Designing a nanobody against a fungal peptidylprolyl isomerase

The target is a peptidylprolyl isomerase, or possibly one domain of it, from the leotiomyceta group of fungi.

Target sequence: MSVEEQGWAKTTLKPGNGEDFPRVGDQVRIAYTGWLRDPSNSADYEKGREFDSSRKRGPLQTEIGVGRVIKGWDEGVRAMSLGEKSILTINSRYAYGERGFPNVIPPNSDLVFEVELLGINNKSV

Starting nanobody sequence: QLQLVESGGGLVQAGGSMRLSCAASRNIYNYDAGWHRQAPGKQRELVAKIGIISISYADSVKGRFTISRDNTKNTVYLQMNSLKVEDTAVYYCAARAIDSTEEYWGQGTQVTVSS

Predicted structure:
């Protein structure tokens, strides 16, 4: 399904193990960088302005599928297997919608994330 | 240098509610921000954290406390409901820029929950 219909789309850069997928309520560890979507940058997965990254804080550890992260992550990360690195393209309805995130993400902004799933509960890459 | 000032603490009866505020001296829209607490004789513990894409809570406060922020006011909030005597502590606001390991801390605000 398209980003518009599903709310997000995933493009795999490096496959995971194809066996271990996060379930609702699992703890995940994720390295990521996020950009505003820029459709004119098709040569680089439509990455626009970077707004956030885990590279200096270390991987994000969070409970998945329970509303601790934006909806595009809650659904998109659960479609990734352990060790997978992917691009998640997320419609604004599955991110911050019409409100945006003042001073960081404008209203109605689609987002692009590069996401690497480093751990699920006690399993790590 | 970033300065953080907490307010809203005080005395409240068990079962009551209280909202803490943390005013930042400049915008912190690209910071992770949070609340920690320290009860007498105990180690400081994370209570709640809010980043750009995620929110987290200590297990002991889930369902009772809500962290939020207003970037237009450079302020982070902690709404505390269904307070228990065990929530009695000094509550500290903390913030860290997403591109740094340096943390900034407020001086704390006392919350006392009486039975």
């Amino acid at each position: 399904m398209s980003v518009e219909e599903q709310g997000w789309a995933k493009t795999t850069l490096k496959p995971g193990n194809g066996e271990d997928f996060p379930r609702v309520g699992d703890q995940v560890r994720i390295a990521y960088t996020g950009w505003l979507r820029d459709p004119s940058n098709s040569a680089d997965y439509e990455k626009g302005r970077e707004f956030d990254s885990s590279r200096k804080r270390g991987p994000l550890q969070t409970e998945i599928g329970v509303g601790r992260v934006i909806k595009g992550w809650d659904e998109g990360v659960r479609a990734m297997s352990l060790g997978e690195k992917s691009i998640l393209t997320i419609n604004s309805r599955y991110a911050y919608g019409e409100r945006g995130f003042p001073n960081v993400i404008p209203p109605n902004s689609d987002l692009v994330f590069e996401v690497e799933l480093l751990g699920i509960n006690n399993k790590s890459v | 240098q970033l300065q953080l000032v907490e307010s809203g603490g005080g005395l409240v009866q068990a079962g009551g509610s209280m909202r803490l505020s943390c005013a930042a001296s400049r915008n912190i829209y690209n910071y992770d921000a949070g609340w920690h607490r320290q009860a007498p004789g105990k180690q400081r513990e994370l209570v709640a954290k809010i980043g750009i894409i995620s929110i987290s809570y200590a297990d002991s406060v889930k369902g009772r406390f809500t962290i939020s922020r207003d970037n237009t006011k450079n302020t982070v909030y902690l709404q505390m409901n269904s307070l228990k005597v065990e929530d009695t502590a000094v509550y500290y606001c903390a913030a860290r820029a997403i591109d740094s390991t340096e943390e900034y801390w407020g001086q704390g605000t006392q919350v006392t929950v009486s039975s």

The site combines the target's aromatic and aliphatic residues, including Y32, F51, L60, W73, Y96 and F113, with a loop running from F101 to I105 and charged residues such as R49, D52, K56, R57, E63 and R68. Numbering is sequential along each chain and follows no antibody scheme. All structures and outcomes here are predictions from a structural model, plausible but not checked by experiment.

The starting nanobody has no reliable placement on the target, so what does R96->Q in its CDR3 do? The variant ranks better and becomes the current lead. A defined complex appears, with binder Q96 resting against target R57. Removing a positive charge probably relieves repulsion from that arginine.

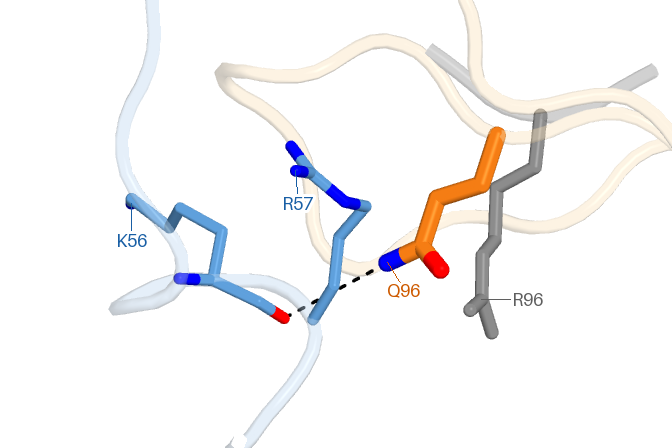
Binder R96->Q is shown near target K56 and R57, with the old side chain gray, the new one orange and target residues blue. These views use one predicted model apiece and draw its polar contacts as dashes; some don't hold up in repeat predictions, and the text doesn't count them.

With Q96 in place, how does D99->Q in CDR3 fare? It ranks far worse. Binder D99 only grazes target K56, yet the variant has no dependable pose. The negative charge may matter near K56 and R57 even without close contact.

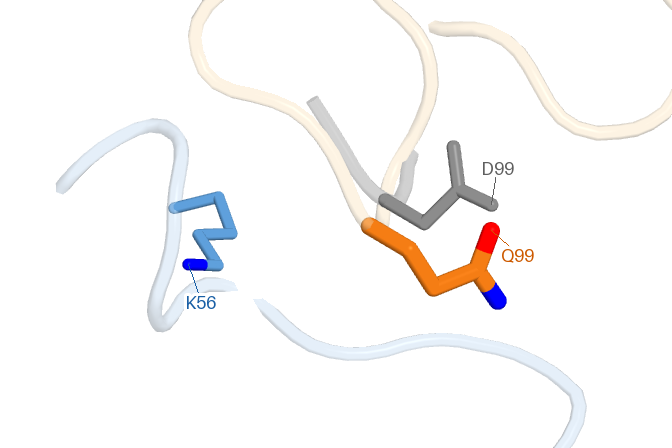
Binder D99->Q is shown with target K56.

What follows from Y29->W/D32->W/T101->Q, spanning CDR1 and CDR3? The set is computed to be strongly unfavorable. In the current lead, Y29 lies against target N103 and V104, D32 forms a salt bridge with target R57, and T101 brushes target K56. The variant cannot be placed reliably. Losing the salt bridge is a plausible cause, though added bulk could also contribute.

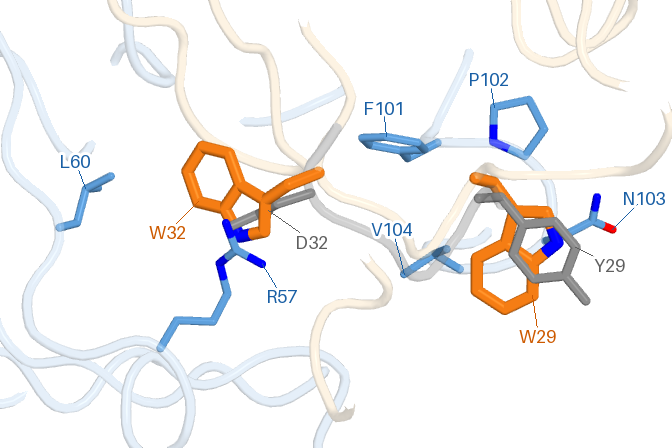
Binder Y29->W/D32->W is shown with target R57, L60 and F101 through V104.

Does I55->V in CDR2 make a difference? The ranking is essentially unchanged, and I55 stays. Either residue makes a backbone-to-backbone hydrogen bond with target R68, an interaction that needs no particular side chain. Valine also leans on R68, and binder N71 gains a hydrogen bond to the backbone of target P102, without a net benefit.

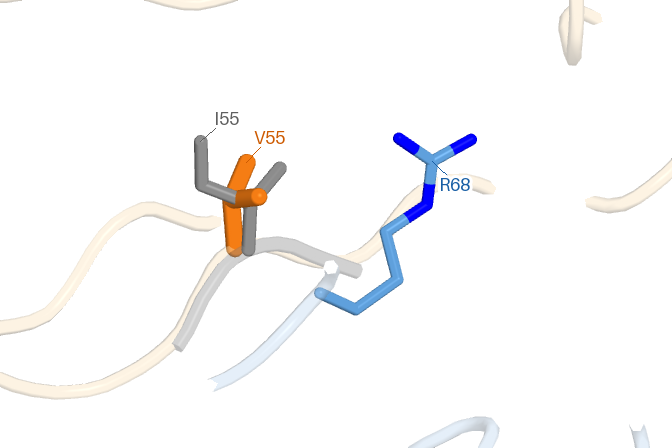
Binder I55->V is shown with target R68.

What about G51->D/I53->R in CDR2, together with D99->Y? This variant ranks far worse, and its placement becomes uncertain. Beforehand, binder G51 just reaches target F101, I53 nestles against target Y32, W73 and F113, and D99 skims target K56. Charges probably suit that aromatic pocket poorly, but replacing D99 is costly even alone, so the blame cannot be assigned.

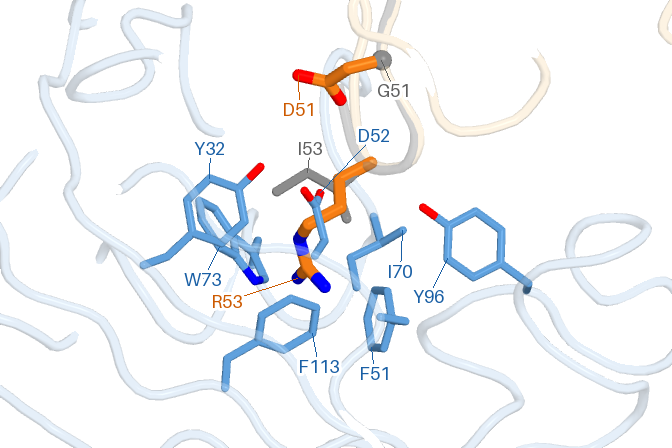
Binder G51->D/I53->R is overlaid on the earlier pose, among target Y32, F51, W73, Y96 and F113.

How does the nanobody respond to Y29->S/D32->S/I52->N? The combination is computed to be highly unfavorable. In the current lead, CDR2 residue I52 sits against target F51, D52, F101 and V104, and its backbone hydrogen-bonds to target Y96. No convincing complex remains, perhaps because the small polar replacements give up both nonpolar surface and the salt bridge to target R57.

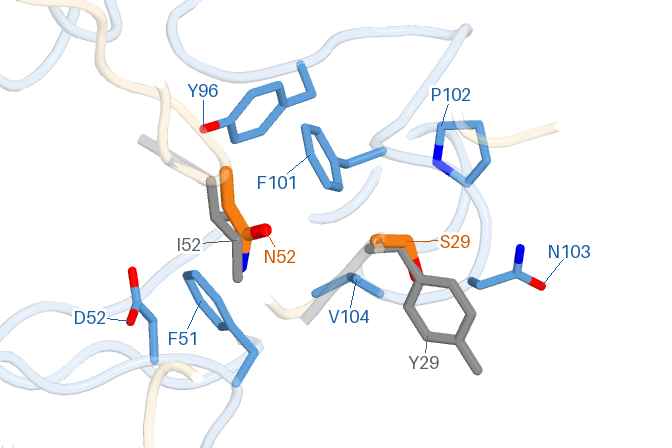
Binder Y29->S/I52->N is overlaid on the earlier pose, near target F51, Y96, F101, N103 and V104.

What is the effect of N30->D in CDR1? It ranks worse. Binder N30 has no persistent partner on the target, yet aspartate leaves the pose in doubt. The contacts do not explain this result.

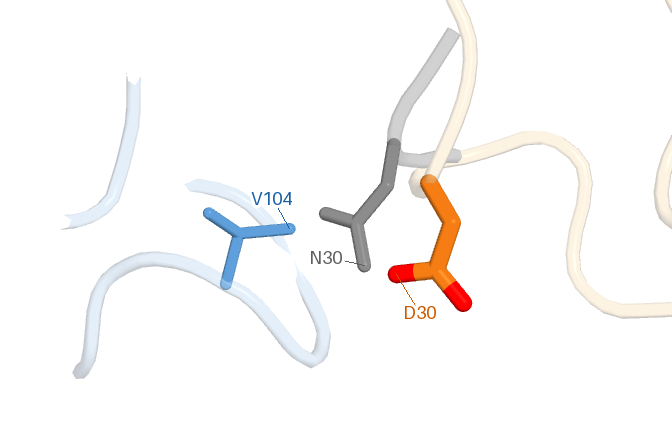
Binder N30->D is shown with target V104.

Where does T101->S leave the design? The substitution is computed to be unfavorable. Binder T101 has a glancing contact with target K56, which serine does not maintain. So small a difference is a weak explanation at best.

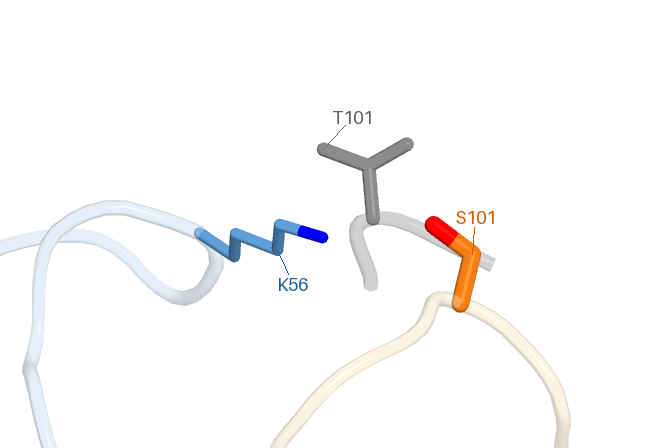
Binder T101->S is shown with target K56.

How does I52->F/I53->L/I98->E compare with the current lead? It ranks far worse, with no trustworthy pose. Binder I52 and I53 originally fit against the target's aromatic residues, while I98 in CDR3 lies on target D52 and R57 and hydrogen-bonds to R57 through its backbone. The new CDR2 shapes may fit badly, and glutamate may be repelled by target D52, but these effects are not separated.

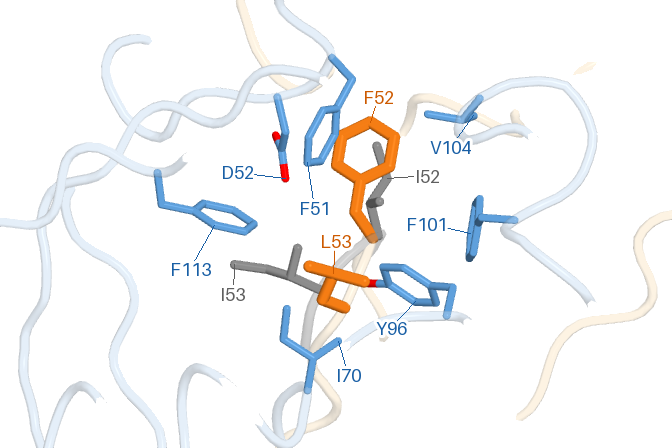
Binder I52->F/I53->L is overlaid on the earlier pose, among target F51, Y96, F101, V104 and F113.

What does I98->L do alone? The variant ranks worse. The contacts of binder I98 with target D52 and R57 give way to an uncertain placement. Leucine matches isoleucine in size and nonpolar character, so branching next to the backbone may be part of the fit.

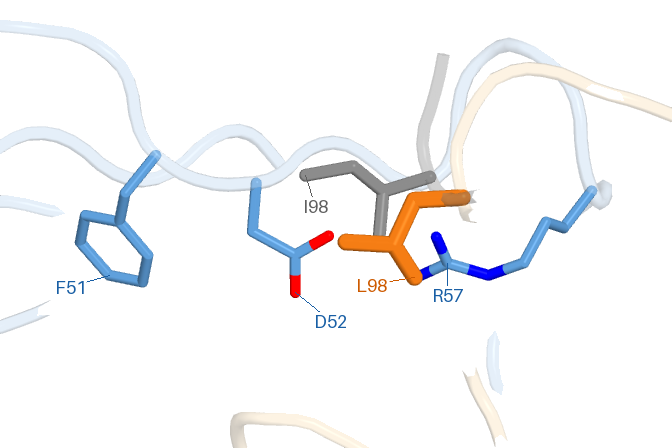
Binder I98->L is shown with target F51, D52 and R57.

What comes of I55->Y/S100->W/T101->W? These substitutions are computed to be very unfavorable. In the current lead, I55 has its backbone bond to target R68, S100 lightly meets target K56 and R57, and T101 grazes K56. With the large rings, no clear pose emerges, possibly because one or more crowds the interface or reshapes a loop.

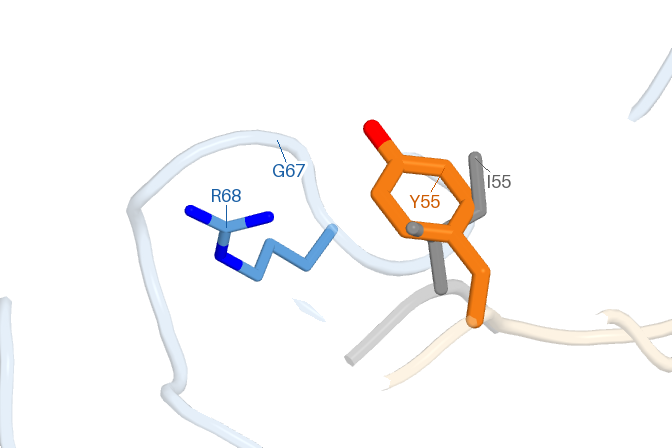
Binder I55->Y is shown with target G67 and R68.

And what of I52->G by itself? It ranks far worse, and the complex is no longer well defined. Glycine could in principle keep the backbone bond to target Y96, but it has no side chain to lay against target F51, D52, F101 and V104. This isolates position 52 as important, probably for filling space and perhaps for restraining the loop.

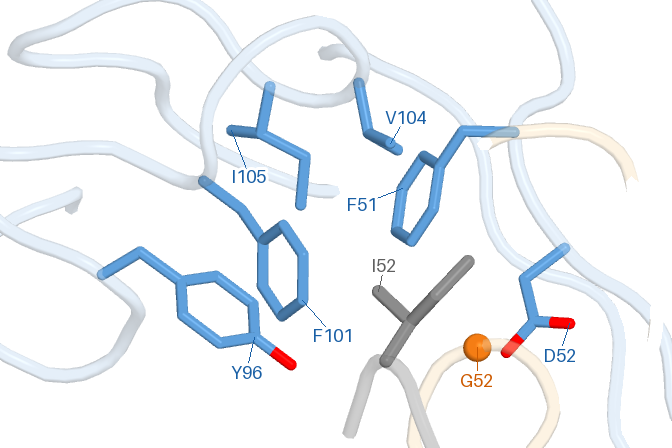
Binder I52->G is shown with target F51, D52, Y96, F101 and V104.

How does Y29->T/N30->V/I52->F turn out? The result is computed to be strongly unfavorable. No reliable pose replaces the one in which binder Y29 meets target N103 and V104 and binder I52 meets target F51 and F101. Phenylalanine at 52 again accompanies a large drop and may be too bulky, although the CDR1 substitutions could share responsibility.

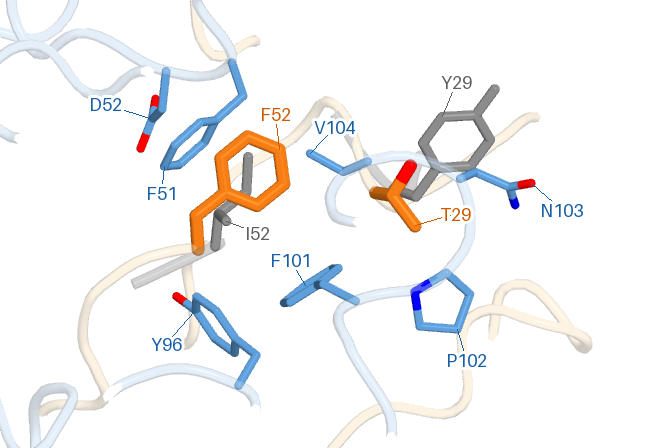
Binder Y29->T/I52->F is shown with target F51, Y96, F101, N103 and V104.

What happens with Y29->D/N30->Y/I53->V? The variant ranks far better and becomes the current lead, carrying all three substitutions along with Q96. Binder D29 gives up tyrosine's contact with target V104, but stays against target N103 and adds a hydrogen bond to it. Where N30 had no lasting contact, Y30 covers target F51 and V104 and hydrogen-bonds to target R49, a setting suited to a ring with a polar tip.

The smaller V53 still touches target Y32 and F113, though no longer W73, and binder N71 gains a hydrogen bond to the backbone of target P102. The new contacts of Y30 are an attractive explanation, but no single substitution can be given the credit.

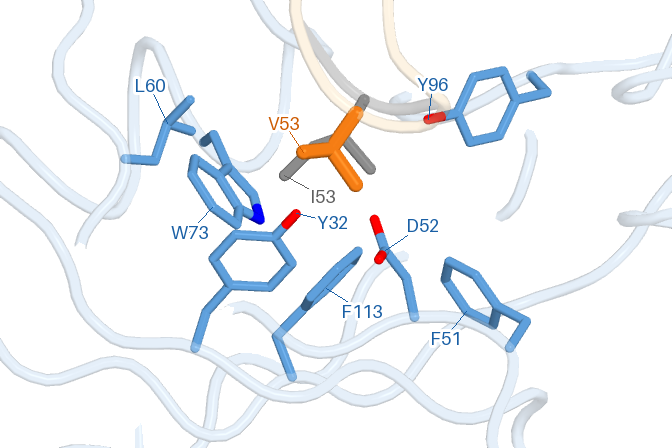
Binder I53->V is shown with target Y32, F51, W73, Y96 and F113.

On this background, what does D29->H/I55->V/I98->T do? It ranks far worse. The placement becomes doubtful, and with it the contacts of binder D29, I55 and I98 with target N103, R68, and D52 and R57, respectively. Since I55->V is neutral in the earlier lead, suspicion falls more on positions 29 and 98. Threonine branches like isoleucine but is smaller and more polar.

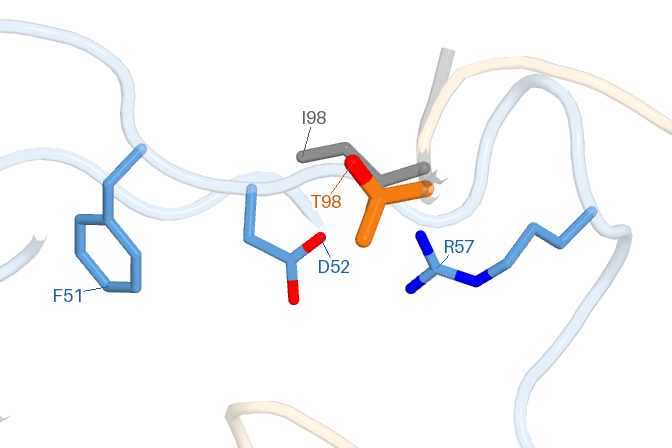
Binder I98->T is shown with target F51, D52 and R57.

How does T101->S fare in the current lead? This time it ranks about the same, and T101 is kept. Both residues brush target K56, and binder N71 additionally settles against target P102. The contrast with the earlier result suggests that a marginal position's effect depends on the rest of the design.

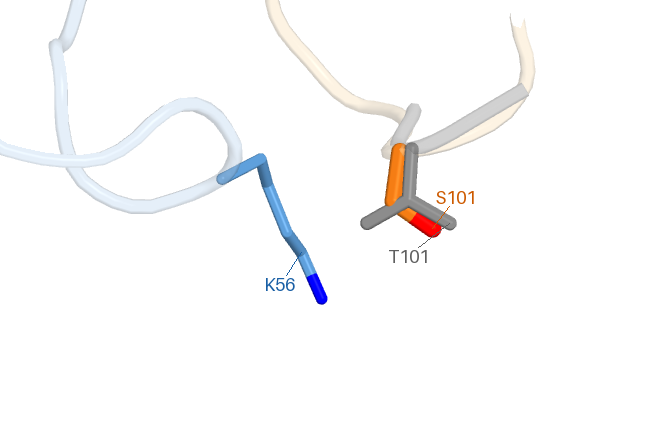
Binder T101->S is shown beside target K56.

What does A33->L in CDR1 bring? It is computed to be favorable, and L33 joins the current lead. Neither alanine nor leucine makes a sustained contact with the target, so the interface offers no direct explanation. Leucine might improve packing within the nanobody and support its loops.

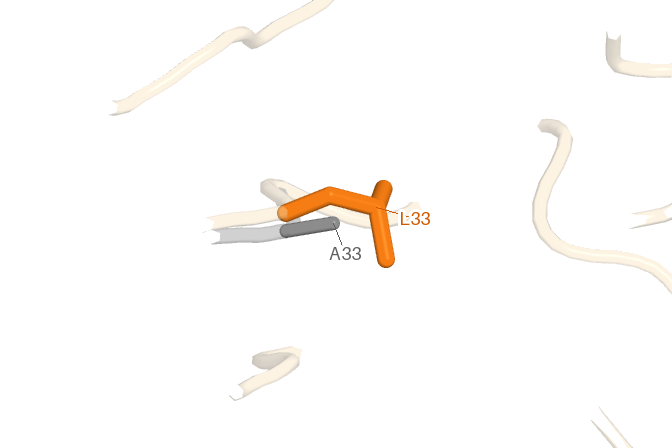
Binder A33->L is shown, with no target residue close enough to draw.

What is the result of Y30->F/S54->D/S100->F? The variant ranks far worse. Binder F30 keeps target V104 but loses F51 and, lacking a hydroxyl, the hydrogen bond to R49. D54 touches target L60 as serine did, now putting a charge beside a nonpolar group, and F100 presses on target K56 and R57, where serine only skimmed K56.

Elsewhere, binder D32, Y57 and I98 lose their packing against target R57, R68 and D52, respectively, and binder K62 comes near the similarly charged target R68. The interface seems to shift as a whole, and which substitution drives this is unresolved.

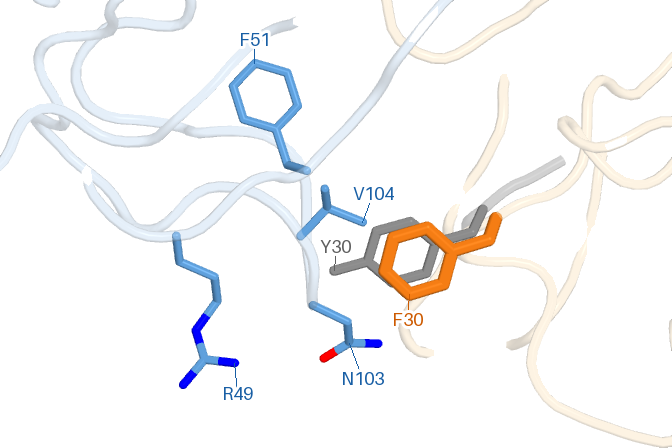
Binder Y30->F is shown with target R49, F51, N103 and V104.

The best design overall carries Y29->D/N30->Y/A33->L/I53->V/R96->Q. It ranks far better than the start, and its interface is predicted with confidence.

Final sequence: QLQLVESGGGLVQAGGSMRLSCAASRNIDYYDLGWHRQAPGKQRELVAKIGIVSISYADSVKGRFTISRDNTKNTVYLQMNSLKVEDTAVYYCAAQAIDSTEEYWGQGTQVTVSS

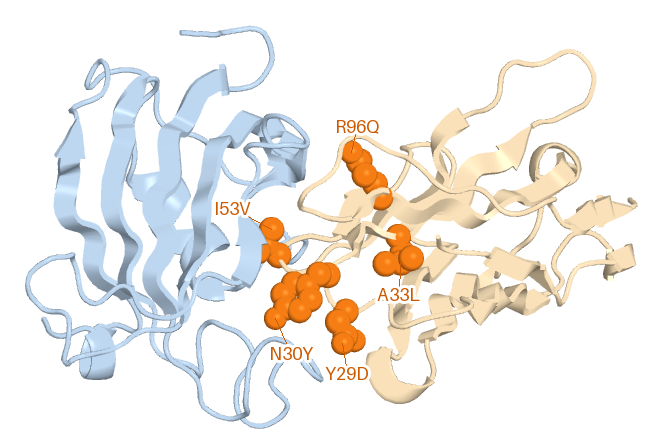
The final complex is shown with the target pale blue, the binder pale orange and side chains that differ from the start as orange spheres.

What, then, does this target want from a binder? The predictions favor compact, branched, nonpolar side chains in CDR2, with I52 against target F51, D52 and F101, and V53 against target Y32 and F113. Backbone hydrogen bonds link binder I52 to target Y96 and binder I55 to target R68, while S54 and Y57 rest on target L60 and R68.

In CDR1, they favor D29 hydrogen-bonding to target N103, a tyrosine at 30 reaching target R49, F51 and V104, an acidic D32 paired with target R57, and leucine at 33, away from direct contact. In CDR3, they favor neutral Q96 and nonpolar I98 beside target R57, with D99 retained nearby. The framework also takes part, as K62 forms a salt bridge with target E63, R69 lies on target F101, and N71 hydrogen-bonds to the backbone of target P102.

Single substitutions argue against arginine at binder position 96, glycine at 52, aspartate at 30, leucine at 98 and glutamine at 99. With less certainty, because the substitutions come in groups, the predictions also disfavor removing the acid at 32, adding charge or bulk across 51 to 54, and placing large aromatic rings at 55, 100 and 101.